The target is the twitching motility two-component system response regulator PilH from Breoghania.

Target sequence: MATALIVDDDPDWLTLIEIVLGKEGMGTMKCTEGRGAFDVARMEHPDLIILDVFMPGVDGFQLLWQLQNTPETKEIPIVMVSSRDSVMDVSWGERLGAFTYISKNAPFKELAPLLAEAASAALSAAAQDRMSDAG

Starting nanobody, numbered sequentially along the chain: QVQLQESGGGLVQAGGSLRLSCAASGRGIIIPAMGWYRQAPGKERELVATIRKDGITKYADSVRGRFTIARDNAKNTVYLQMNSLNPEDTAVYYCNALVYDIVLQKIFEYWGQGTQVTVSS

The two are predicted to dock like this:
Amino acid sequence: MATALIVDDDPDWLTLIEIVLGKEGMGTMKCTEGRGAFDVARMEHPDLIILDVFMPGVDGFQLLWQLQNTPETKEIPIVMVSSRDSVMDVSWGERLGAFTYISKNAPFKELAPLLAEAASAALSAAAQDRMSDAG
Amino acid sequence: QVQLQESGGGLVQAGGSLRLSCAASGRGIIIPAMGWYRQAPGKERELVATIRKDGITKYADSVRGRFTIARDNAKNTVYLQMNSLNPEDTAVYYCNALVYDIVLQKIFEYWGQGTQVTVSS
């Protein structure tokens, strides 16, 4: 069973994302504060991280890069889910290593299947990359 | 404290080629991403191409197949090879970098001053 770490300061969003991923058969861990999320990822080694950009005291783009630039966590795919969805915000996410970027501003009917698909795709891509790196 | 120095712009005839370079300078810098944007007179600045430290690239549809972005991580330098140029490629081309500041633990965005590319018919 794959496990996702959800990093978001909004408890409603934590619950919504947990429900979507739970329907996909995933276990979840939740961080309501961005501070400490890096240490949780290092200690627990989730298979996937769902990451918000705007959080008190932590820049989500900084955390994204930190996770992607640290050996213990660089293989963990990261899906950004954020209300920050300008062209530049999406571009920063991609350029800093996010697997994909999903807007919170989409209706739930649209967001839920996008998130489920992104989580599945991210897990599949990570598994393939590990096989390629073994060669 | 980070500076982007661009070179390689100029005047070229349609069908010609140019190679842009942009070197990032600064001590103890990590550059997750570099790229090229352009702005033609009367238009908004637009993406041309980006490249990540791990080599993954993205191109605007208008330049795909004609332009190639590459980077030398050891020199913190990004290149843009522009082939089959046409007058619509005339613009000021700006180097861009996302830079991680280890001390501040933040990502900052830097822009070059721009280099003019002019494609005559």

All structures here are computed, and the effect of each mutation is inferred from those predictions rather than measured.

In the starting nanobody, the first baseline, G35 in CDR1 grazes the target's R95, and N96 in CDR3 hydrogen bonds to it. How does G35->N + N96->T look for predicted binding?

Result: Poor; predicted binding deteriorates sharply, and the variant has no reliable pose. Asparagine may crowd the space beside R95, or the shorter threonine may miss the hydrogen bond.

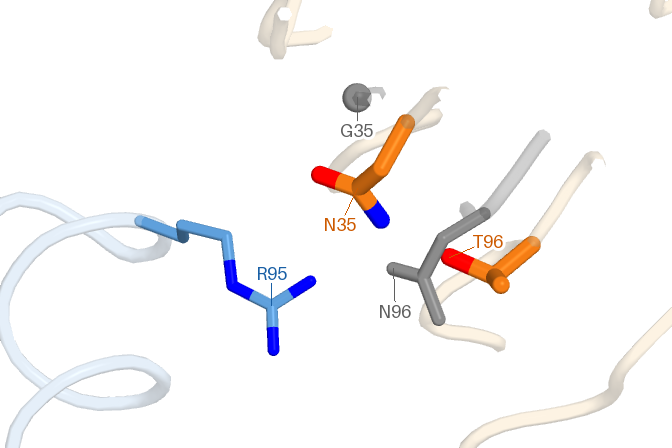
G35->N + N96->T near the target's R95, with old side chains in gray, new ones in orange and target residues in blue. Only one of the repeated predictions is pictured each time, with dashes for its possible hydrogen bonds; the discussion ignores those that don't recur across predictions.

The binder's P32 in CDR1 rests against the target's W65 and L96, and E109 in CDR3 against its W92. What does P32->G + E109->D do to modelled binding?

Result: It impairs it severely, leaving the nanobody's placement uncertain. Glycine gives up proline's rigidity and nonpolar surface, while aspartate keeps the charge but shortens the reach. Either could be responsible.

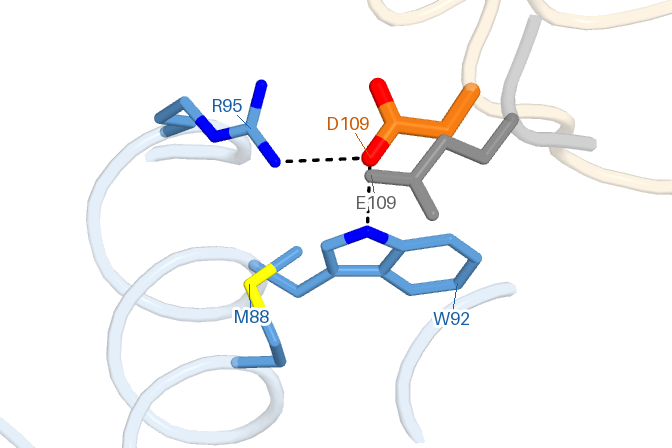
E109->D with the target's M88, W92 and R95.

The binder's G35 lies at the edge of the target's R95, while K106 in CDR3 has no lasting target contact. Is G35->Y + K106->N a predicted improvement over the baseline?

Result: No, it is a long step backward, with no dependable complex. Lack of room for a ring at position 35 is a plausible cause, though the mutation at 106 may contribute.

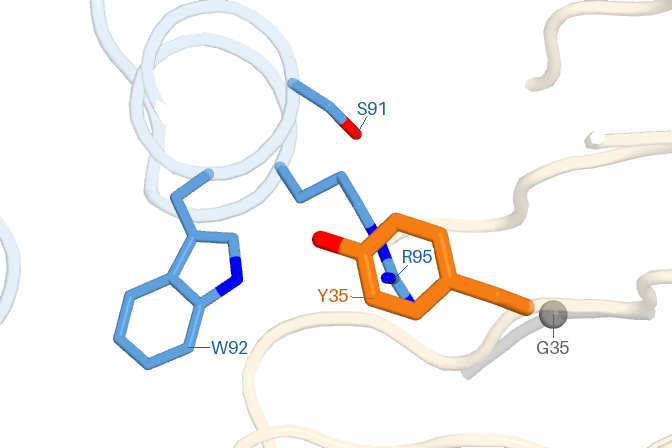
G35->Y, laid onto the baseline pose, with the target's S91, W92 and R95.

The binder's K58 in CDR2 forms a salt bridge with the target's E94, and E109 lies against the target's W92. Which is expected to bind more strongly, K58->Y + E109->I or the baseline?

Result: The baseline, by a wide margin; the variant finds no convincing fit. Tyrosine cannot replace the charge pairing with E94, and isoleucine removes an acidic group near W92, so both are suspects.

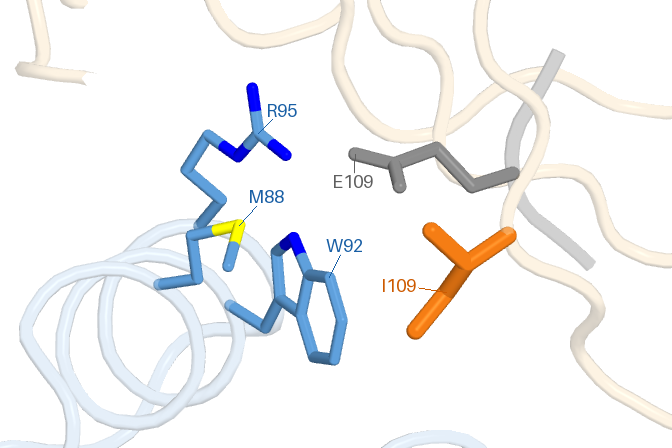
E109->I with the target's M88, W92 and R95.

In CDR3, A97 brushes the target's R95, and L98 nestles among its W92, R95 and L96. Would A97->P + L98->N make a stronger or weaker binder in the model?

Result: Much weaker in the model, which cannot place it with confidence. Asparagine puts a polar group into a largely nonpolar contact, and proline may distort the backbone at the base of the loop.

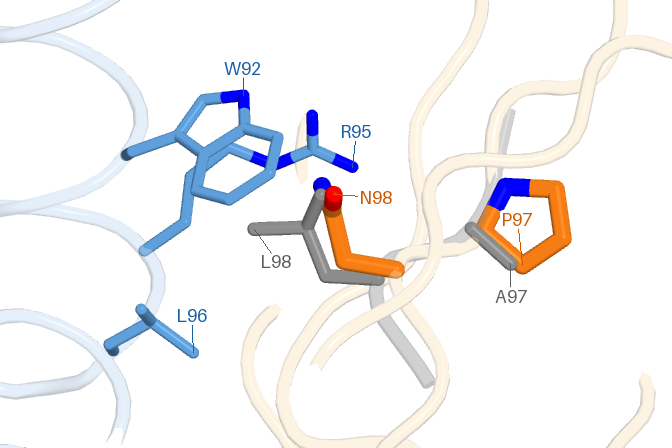
A97->P + L98->N, laid onto the baseline pose, with the target's W92, R95 and L96.

Y100 in CDR3 leans on the target's W65. What is the predicted binding consequence of Y100->L?

Result: Improvement. L100 only skims the target's Q62 and W65, but contacts appear elsewhere. The binder's K53 now meets W65, its K106 lies against the target's D59, and its I107 backbone hydrogen bonds to D59. The smaller side chain probably lets the loops settle closer to the target. Y100->L joins the baseline.

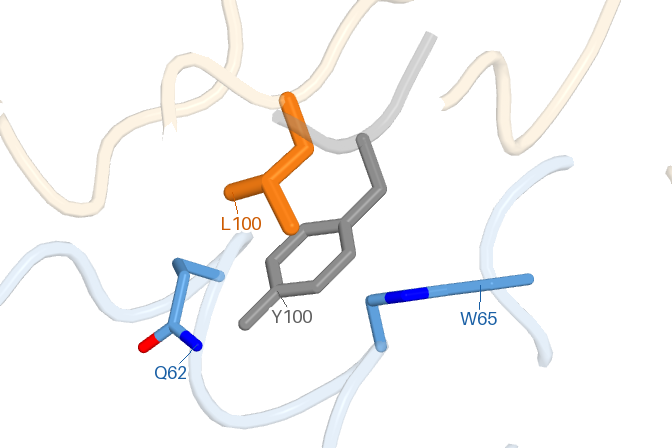
Y100->L with the target's Q62 and W65.

R52 in CDR2 lies along the target's R95. I107 in CDR3, besides its backbone bond, now contacts the target's F61, Q62 and W92. How does R52->V + I107->Y look for computed binding?

Result: Poor; computed binding falls steeply and no clear pose emerges. Valine may be too short to cover R95, or tyrosine too large for the space isoleucine fills.

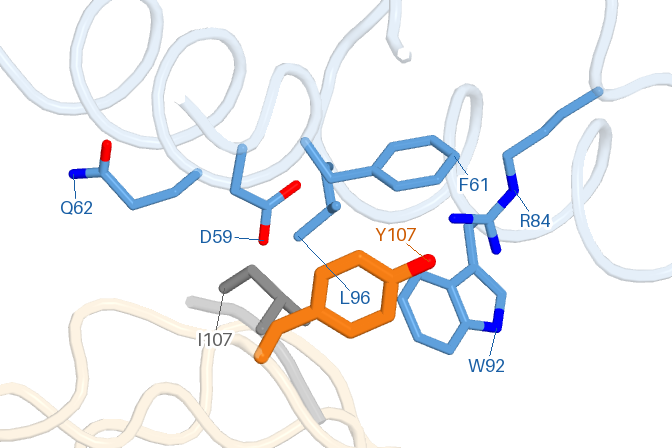
I107->Y, laid onto the baseline pose, with target residues including D59, F61, Q62 and W92.

The binder's L98 still sits against the target's W92, R95 and L96. What does L98->Y do to predicted binding?

Result: It greatly impairs it, and the modelled complex becomes unreliable. As this is the only mutation, it suggests that the site suits a compact, nonpolar leucine and cannot take a long ring with a polar tip.

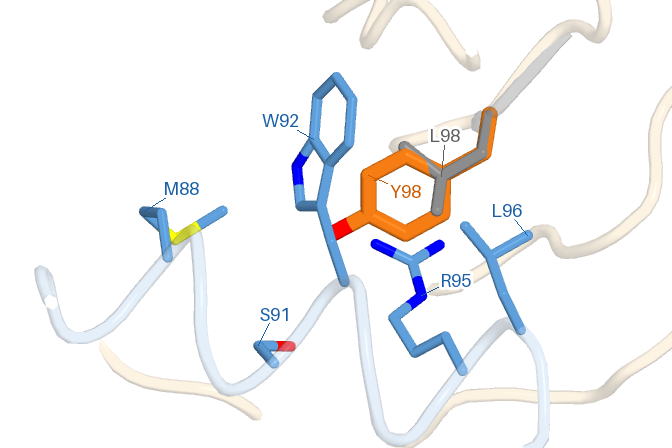
L98->Y, laid onto the baseline pose, with target residues including W92, R95 and L96.

A33 in CDR1 touches the target's R95, and F108 in CDR3 just reaches its W92. Is A33->S + F108->G expected to improve on the baseline?

Result: No, it is a step backward. S33 keeps the contact with R95 and adds a hydrogen bond, and G108 still grazes W92, but the binder's K106 loses the target's D59. Glycine may loosen CDR3, though the two mutations cannot be judged separately. An added hydrogen bond does not guarantee a better design.

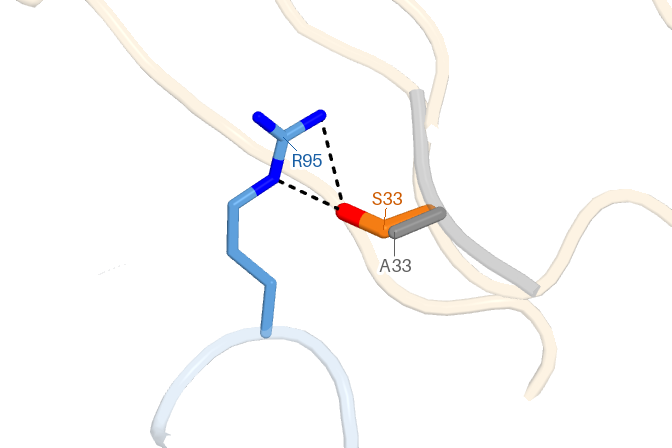
A33->S with the target's R95.

The binder's G35 borders the target's R95, while I107 bonds through its backbone to the target's D59 and packs against F61, Q62 and W92. Which has the stronger predicted binding, G35->E + I107->W or the baseline?

Result: The baseline, by far; the variant's position on the target is unresolved. Glutamate could in principle pair with R95, but every replacement of G35 so far adds bulk and accompanies a large decline. Tryptophan could equally overfill the site at 107.

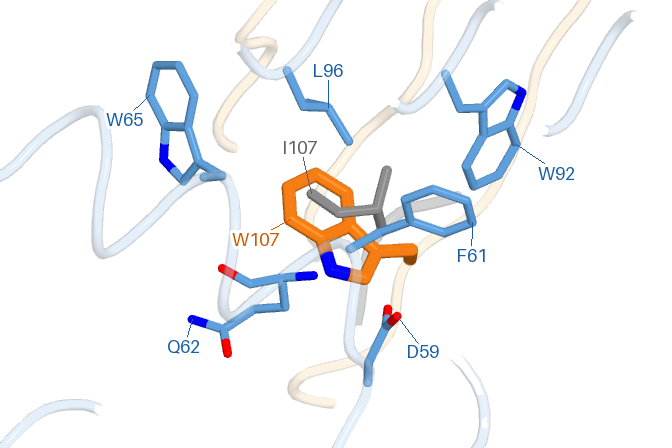
I107->W, laid onto the baseline pose, with target residues including D59, F61, Q62 and W92.

K53 in CDR2 contacts the target's W65, and K106 in CDR3 its D59. Would K53->R + K106->R give a stronger or weaker predicted binder?

Result: Stronger, by prediction. R53 only brushes W65, and R106 stays against D59, keeping a positive charge beside the acid. These contacts do not explain the gain. Both mutations join Y100->L in the baseline.

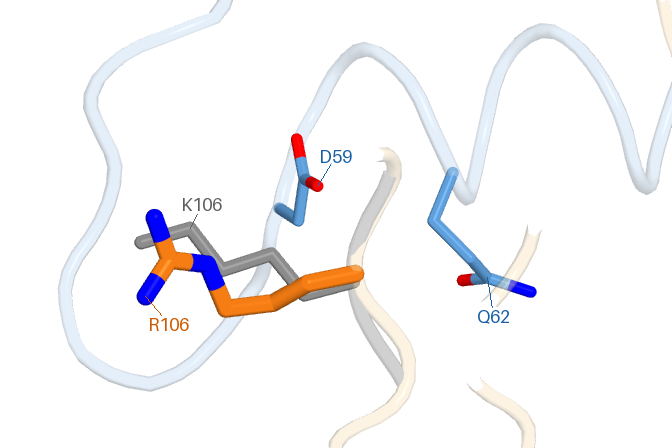
K106->R with the target's D59 and Q62.

The binder's E109 now hydrogen bonds to the target's W92 as well as resting against it. What verdict describes the modelled binding effect of E109->Y?

Result: Decline. It is a large one, with no trustworthy pose. Glutamate's length and carboxylate together probably suit the tryptophan, which would also fit the poor showing of the variants carrying aspartate or isoleucine here.

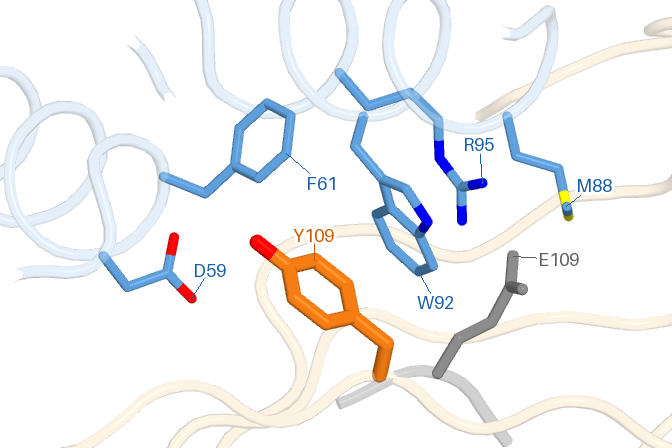
E109->Y with target residues including M88, W92 and R95.

The binder's L98 fills the space by the target's W92, R95 and L96. How does L98->W look for expected binding?

Result: Poor; expected binding deteriorates heavily, and the model settles on no credible arrangement. Tryptophan is largely nonpolar yet fares badly, as tyrosine does, so size and shape appear to matter here along with hydrophobicity.

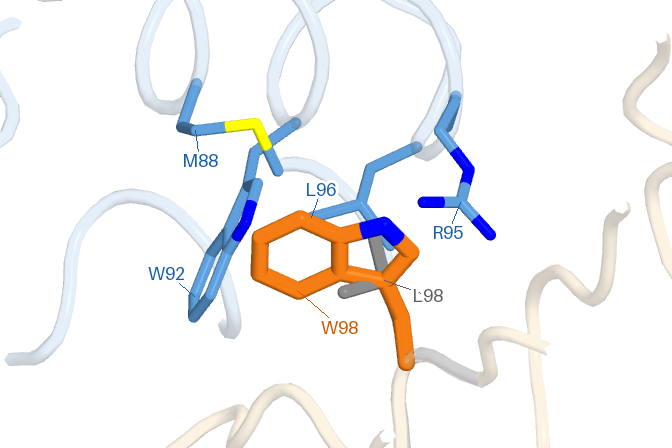
L98->W, laid onto the baseline pose, with the target's M88, W92, R95 and L96.

The binder's R106 lies against the target's D59. What does R106->K do to predicted binding?

Result: It leaves it about unchanged. Lysine keeps the D59 contact, so either positive side chain seems to serve. This suggests that the earlier gain from the two arginines comes mainly from K53->R. The baseline keeps R106.

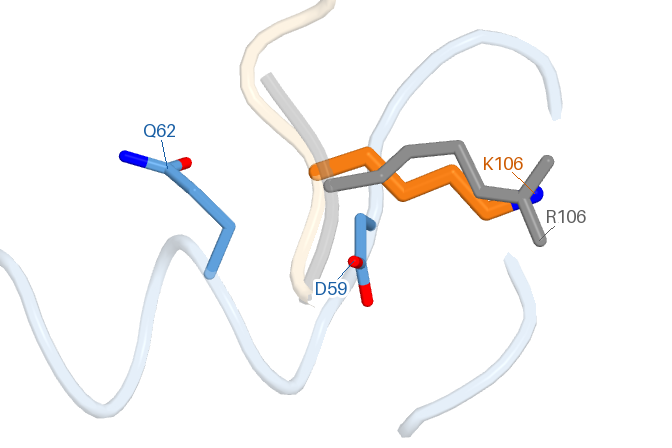
R106->K with the target's D59 and Q62.

The binder's P32 sits against the target's W65 and L96. Is P32->L an improvement over the baseline in computed binding?

Result: No, it is a major step backward, and the pose is uncertain. Leucine is nonpolar too, so proline's compact ring or its hold on the CDR1 backbone probably matters, consistent with the earlier glycine variant.

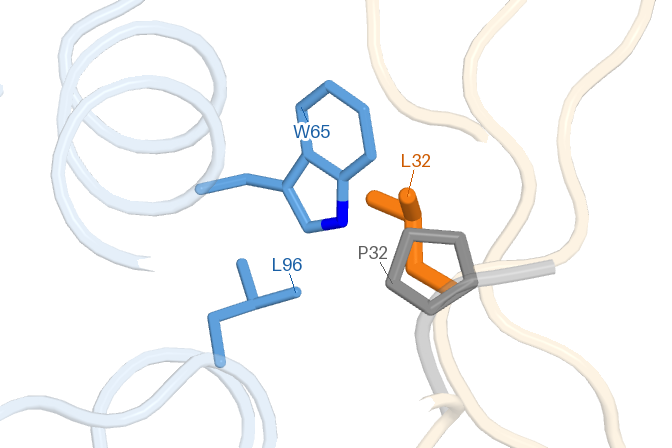
P32->L with the target's W65 and L96.

The best design overall carries K53->R + Y100->L + K106->R. It is predicted to bind far better than the starting nanobody, with moderate confidence in the modelled interface.

Final sequence: QVQLQESGGGLVQAGGSLRLSCAASGRGIIIPAMGWYRQAPGKERELVATIRRDGITKYADSVRGRFTIARDNAKNTVYLQMNSLNPEDTAVYYCNALVLDIVLQRIFEYWGQGTQVTVSS

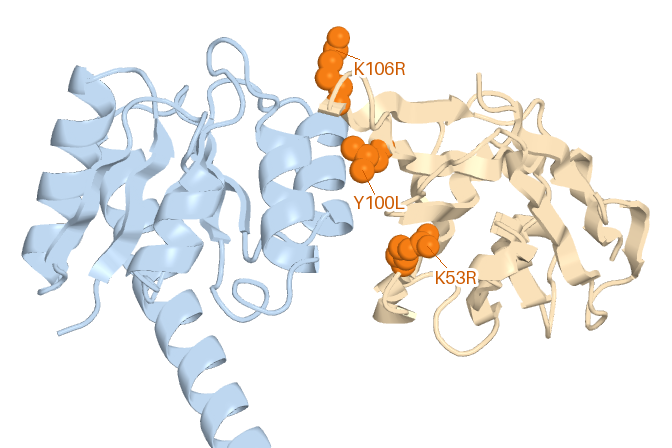
The final complex, with the target in pale blue, the binder in pale orange and the side chains that differ from the start as orange spheres.

What does this target want from a binder? The predictions favor close-fitting nonpolar side chains against its helical W65, W92 and L96. The binder supplies these with I30, P32 and L100 at W65, L98 among W92, R95 and L96, and I107 across F61, Q62, W92 and L96.

Polar partners complete the modelled interface. The target's R95 hydrogen bonds to the binder's framework Y37 and to N96, while A33, T50 and R52 pack around it. The binder's K58 pairs with E94, E109 hydrogen bonds to W92, Q105 to Q62, and the I107 backbone to D59. The predictions favor leucine over tyrosine at binder position 100, accept either lysine or arginine at 106, and seem to prefer arginine at 53.

The clearest things to avoid in the binder, according to single mutations, are large aromatics at 98, tyrosine at 109 and leucine at 32. Enlarging G35 or I107, or replacing R52, K58, N96 or F108, also looks risky, though that evidence comes only from paired mutations.